# Editing a minibinder against a DUF4842 domain-containing protein

The target is a DUF4842 domain-containing protein from Bacteroidales.

Target sequence: MYRSILAVACAVLAVSCVKNPGSETPGPGTDTPDVSHFQTAEQYAVPTKAGQITTVKMNGVTLAEASSPMKIWIPRYARTKAAAAPEVIYTPADEYPNGFAGNKAQLFQVVCFEDSRSGDYDYNDLVIHVKYQWNGTRFGFGVHPIALGSTKEVRLGAVVYKGSTRIFKGLLAPGNADARTQYFQSQAGFINTGTDRQINQRIDGRVTGWNQYLGSTCRCWDLSKIADDGAVRVEWYIQVDGDVELYALSTAYLNQSFDKQGRPYGLVITQTGSSYTEDGKGVVGLDWFNYPCENTPISEVYPELWNWLTGSASYDFSEIYDRDAVPANAFPAADLGLFRTKSDVNVTDGKYLQN

Starting binder sequence: MTKKELKKFVKSNLKYQKGAAEMVIEEAEELKEKLKELKENPEKITMDALDDVQSMIDFIVNMIGQMDLYAKNLIKTVKEN

All structures and effects described here are computed by a model, not measured, and real binding may differ.

1. What does M1H/N13Q/Y16M do to the starting binder? Its Met1 rests on target Gln187, Asn13 hydrogen-bonds to target Gln185, and Tyr16 lies against target Pro174, Ala177 and Gln182. Prediction: Computed binding goes down sharply, and the mutant cannot be placed reliably. Lost helix 1 contacts may be responsible, but no edit is isolated. The starting design remains the parent sequence.

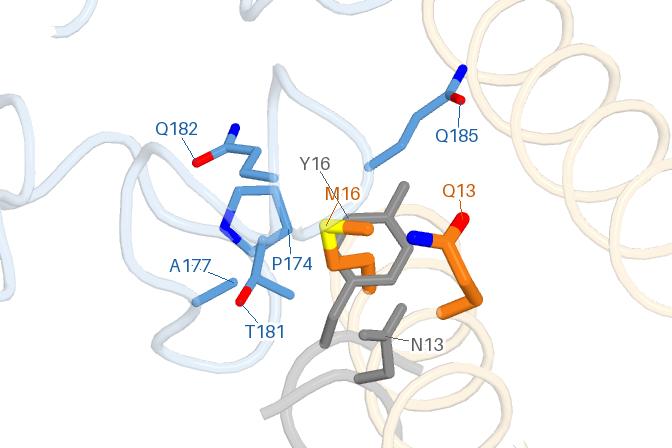
Y16M and N13Q near target Pro174, Gln182 and Gln185, with old side chains gray, new ones orange and target residues blue. Here and below, any dashes link polar atoms that lie close in one sampled model; the text counts only contacts that most of the models share.

2. How does M23W fare? Binder Met23, in helix 1, touches target Pro174. Prediction: The mutant scores far above the parent sequence and replaces it. The binder shifts, and Trp23 reaches target Leu172, Thr217 and Arg219 as well as Pro174. The broad indole ring probably covers surface that the slender methionine leaves exposed.

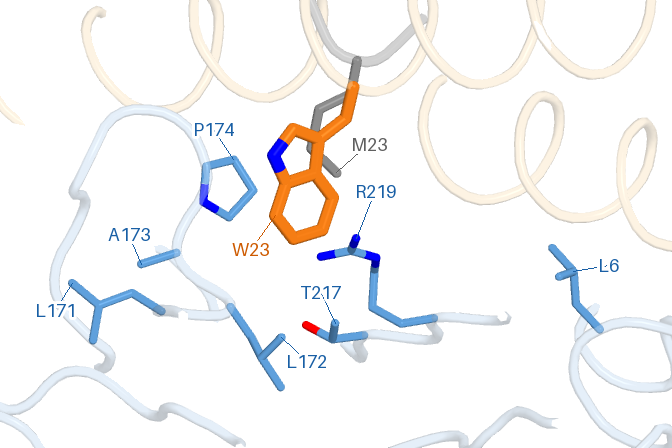
M23W beside target Leu172, Pro174, Thr217 and Arg219.

3. What follows from W23M/I64L/Q66L? Binder Trp23 covers the target's Pro174 patch, Ile64 has no lasting contact, and Gln66 touches target Gly215 and hydrogen-bonds to the Ser216 backbone. Prediction: The combination is computed to be strongly unfavorable, with no dependable binding position, and is dropped. Undoing the tryptophan gain likely contributes.

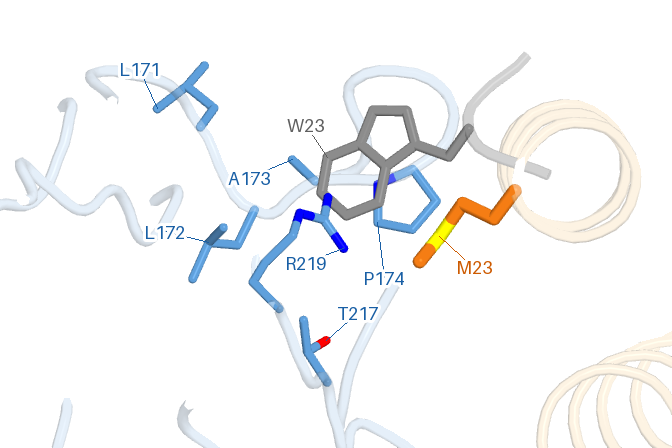
W23M among target Leu172, Pro174, Thr217 and Arg219.

4. What about D51Y/F59L/N73F in helix 2? Binder Asp51 grazes target Ile5, Phe59 sits on target Cys218, and Asn73 hydrogen-bonds to target Gln185. Prediction: This mutant scores below the parent sequence, which stays. Tyr51 meets target Ala101, Leu59 spans target Cys218 and Cys220, and Phe73 leans on Gln185. Losing the hydrogen bond may outweigh the added packing.

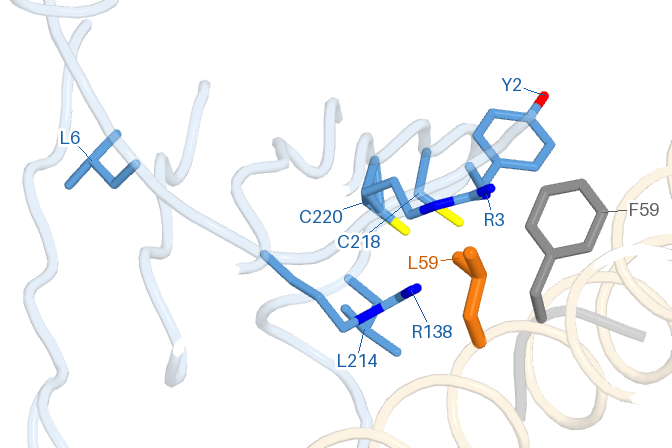
F59L with target Arg138, Cys218 and Cys220.

5. What does N13F do alone? Binder Asn13 hydrogen-bonds to target Gln185. Prediction: The edit is predicted to destabilize the complex greatly and is discarded. Phe13 finds no consistent partner, although the shifted binder gains contacts with target Arg138 and Arg219. The site seems to need a small polar group, whose hydrogen bond a phenyl ring cannot supply.

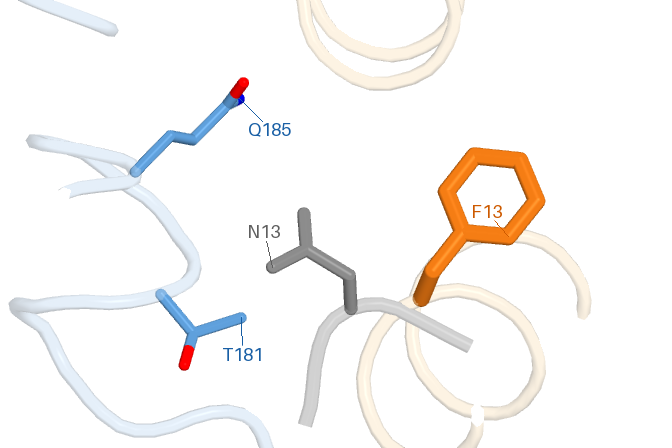
N13F near target Thr181 and Gln185.

6. How does N73I compare with the parent sequence? Binder Asn73 hydrogen-bonds to target Gln185 from helix 2. Prediction: Computed binding goes down steeply, so asparagine stays. The binder moves, and Ile73 only brushes Gln185. Isoleucine is similar in size but nonpolar, which points to the missing amide as the cause.

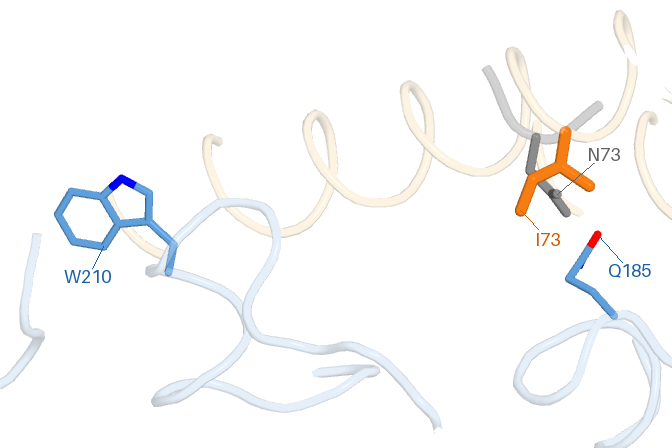
N73I near target Gln185 and Trp210.

7. What is the effect of F9L/V61E/K72L? Binder Phe9 lies on target Gln187, while Val61 and Lys72 make no persistent contact. Prediction: The mutant scores far below the parent sequence and is set aside. Leu9 skims target Gln185 and Ser186, Glu61 grazes target Lys342, and Leu72 remains unengaged. The binder shifts and loses the bond from its Asn73 to Gln185, plausibly part of the cost.

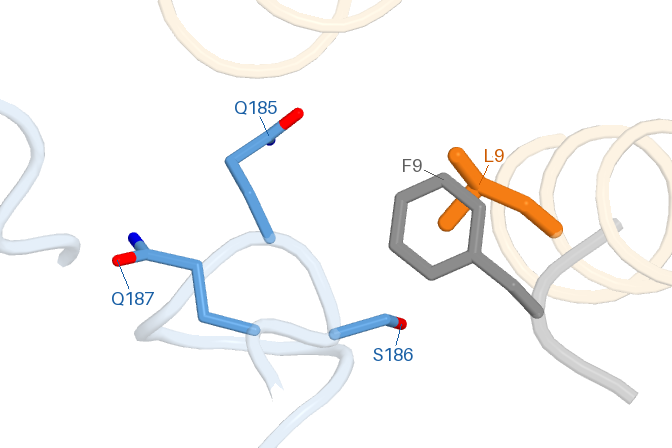
F9L beside target Gln185, Ser186 and Gln187.

8. What happens with Y70L? Binder Tyr70 contacts target Gln182 and Gln185 and hydrogen-bonds to the backbones of target Gln182 and Gly215. Prediction: Computed binding is about unchanged, and the parent sequence keeps tyrosine. Leu70 touches both glutamines and target Tyr213, while binder Glu27 and Asp52 gain polar contacts with target Arg138 and Thr137, respectively. These gains may offset the lost backbone bonds.

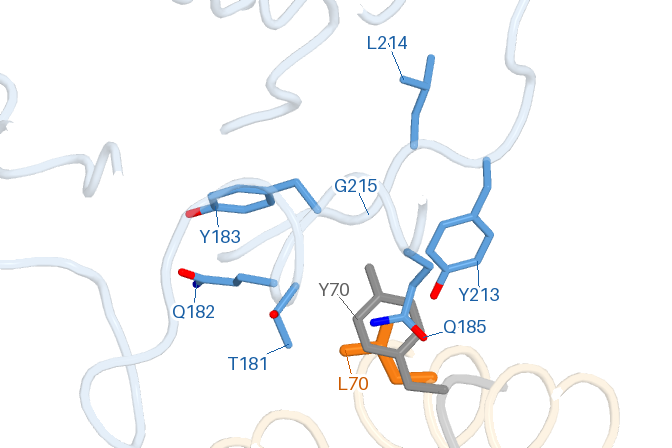
Y70L among target Gln182, Gln185, Tyr213 and Gly215.

9. How does the complex respond to K8R/Y16D/F59R? Binder Lys8 forms a salt bridge with target Glu153, Tyr16 covers target Pro174, Ala177 and Gln182, and Phe59 meets target Cys218. Prediction: These edits are computed to be highly unfavorable and are not kept. No trustworthy arrangement emerges, perhaps because charged groups are costly to bury where aromatic rings sat.

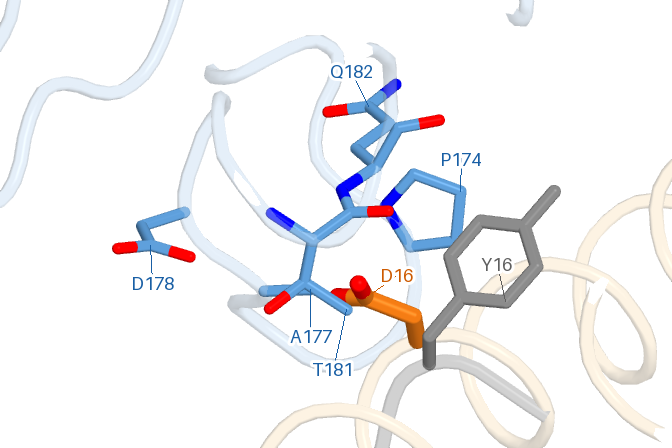
Y16D, overlaid on the parent sequence's pose, near target Pro174, Ala177 and Gln182.

10. Where does N62H/G65H/L69K lead? Binder Asn62 grazes target Tyr2, Gly65 has no regular partner, and Leu69 rests on target Tyr352. Prediction: Computed binding goes up, and this mutant becomes the parent sequence. His62 hydrogen-bonds to target Ser216 and lies against Cys218, while His65 stays unengaged. Lys69 meets target Tyr213, which also gains a hydrogen bond with binder Asn73. Better seating of helix 2 is a likely reason, though no single edit can take the credit.

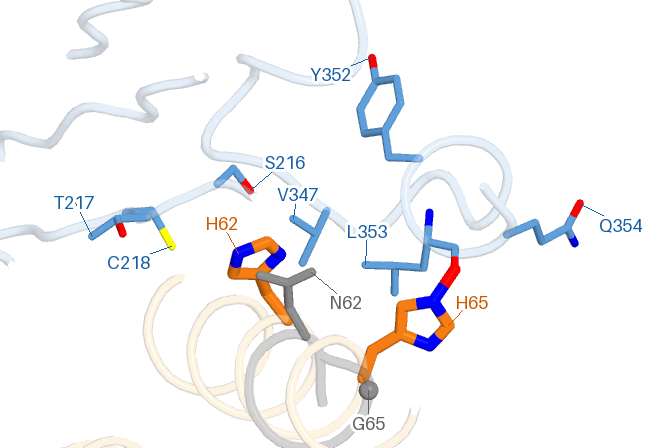
N62H and G65H with target Ser216, Cys218 and Tyr352.

11. What comes of Y16F/D51N/D52E? Binder Tyr16 contacts target Pro174, Ala177 and Gln182, Asp51 brushes target Ala101, and Asp52 hydrogen-bonds to target Thr137 and touches Arg138. Prediction: The set is predicted to destabilize the complex and is dropped. Phe16 keeps the same partners, and Asn51 has none. The longer Glu52 still touches Arg138 but loses the hydrogen bond and nears target Asp222, so charge repulsion may contribute.

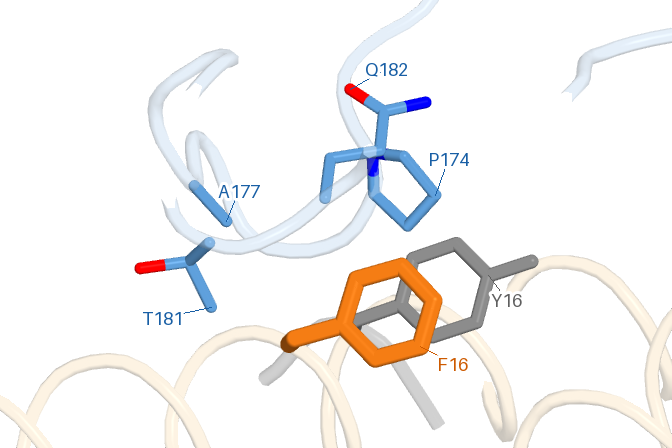
Y16F beside target Pro174, Ala177 and Gln182.

12. How does G19A/D52E/F59V score? Binder Gly19 lightly touches target Pro174 and Gly175, Asp52 engages target Thr137 and Arg138, and Phe59 sits on target Cys218. Prediction: It scores far below the parent sequence, which is retained. Its placement is too uncertain for contacts to explain why, though crowding at binder position 19 or lost packing at 59 is conceivable.

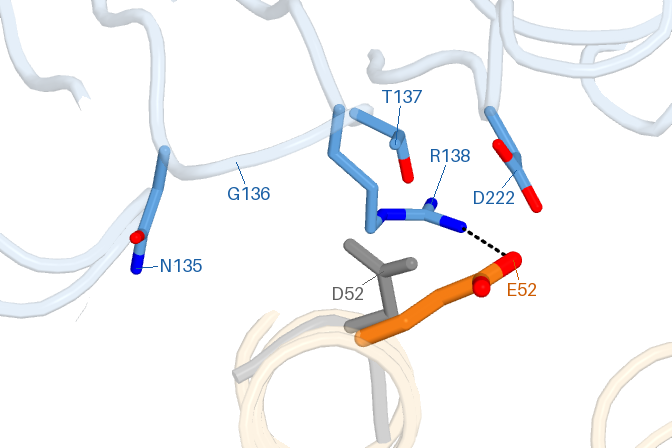
D52E near target Thr137, Arg138 and Asp222.

13. What does F9R/D48Y/N73Y change? Binder Phe9 rests on target Gln187, Asp48 skims target Ala101 and Gly102, and Asn73 hydrogen-bonds to target Gln185 and Tyr213. Prediction: Computed binding goes down a long way, and the parent sequence stands. Arg9 only grazes target Gln185 through Gln187, Tyr48 meets Gly102, and Tyr73 touches the asparagine's partners without hydrogen-bonding. The lost bonds and looser packing at position 9 may both matter.

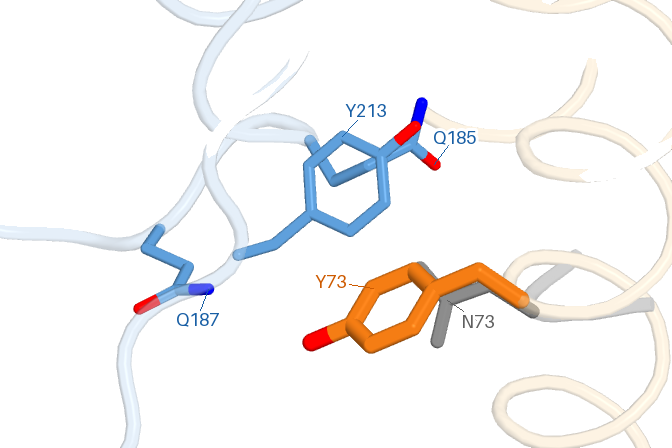
N73Y with target Gln185, Gln187 and Tyr213.

14. What results from W23M/H62N/Y70F? Binder Trp23 covers target Leu172, Pro174 and Arg219, His62 engages target Ser216 and Cys218, and Tyr70 meets target Gln182, Gln185 and Tyr213. Prediction: The mutant is computed to be markedly unfavorable and is discarded. Met23 touches target Tyr2 and Pro174, Asn62 brushes target Lys351 and Gln354, and Phe70 keeps the glutamines without the backbone hydrogen bond. Since position 70 tolerates leucine in mutant 8, the two reversions are the likelier cause.

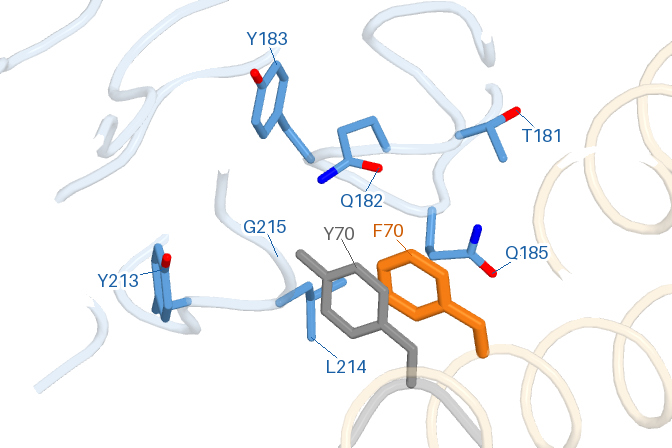
Y70F among target Gln182, Gln185 and Tyr213.

15. How does K8F/F9L/D52F perform? Binder Lys8 grazes target Gln187, Phe9 lies against it, and Asp52 engages target Thr137 and Arg138. Prediction: These edits are predicted to destabilize the complex severely and are not adopted. Phe8 takes over Gln187, Leu9 meets target Gln185, and Phe52 contacts target Arg138, Trp221 and Asp222. Hydrogen bonds to target Thr137 and Tyr213 disappear, and the new packing apparently cannot compensate.

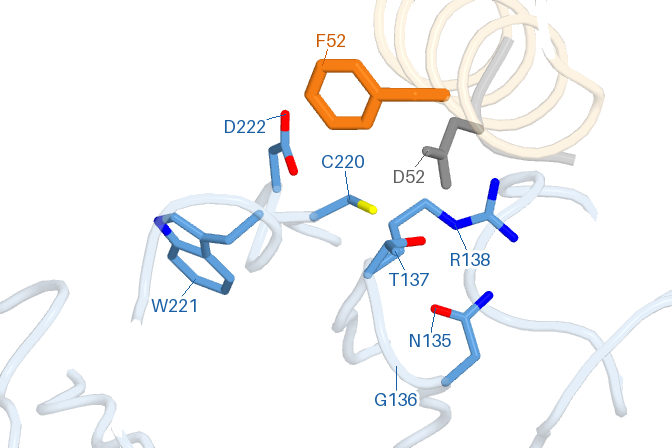
D52F beside target Thr137, Arg138, Trp221 and Asp222.

The best design overall carries M23W/N62H/G65H/L69K and scores far above the start, with a confidently predicted interface.

Final binder sequence: MTKKELKKFVKSNLKYQKGAAEWVIEEAEELKEKLKELKENPEKITMDALDDVQSMIDFIVHMIHQMDKYAKNLIKTVKEN

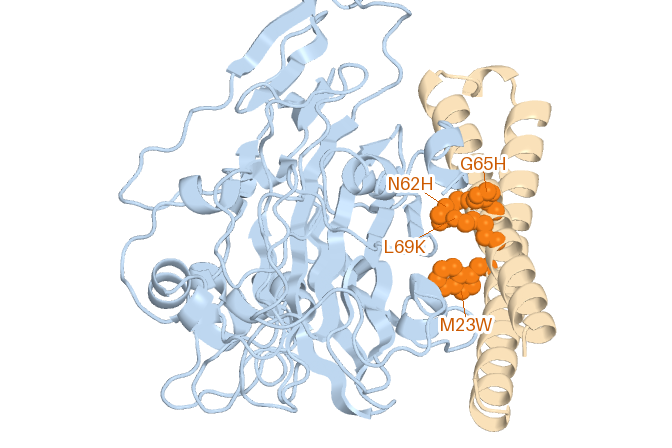
The final complex, with the target pale blue, the binder pale orange and side chains that differ from the start as orange spheres.

On binder helix 1, the predictions most clearly favor a large aromatic, Trp23, over target Leu172, Pro174 and Arg219. Single edits also support small amides, binder Asn13 and Asn73, which hydrogen-bond to target Gln185 from separate helices. Binder position 70 accepts tyrosine or leucine in the setting tested.

Combined edits give less certain support to binder rings at Phe9, Tyr16 and Phe59, against target Gln187, Pro174 and Cys218, respectively. They also favor a polar ring, His62, by target Ser216, a long Lys69 along target Tyr213, and a short Asp52 at target Thr137. The predictions argue against trading the asparagines' hydrogen bonds for hydrophobic bulk and, more tentatively, against shrinking or charging the rings at binder positions 9, 16, 23 and 59 or extending an acid toward target Asp222.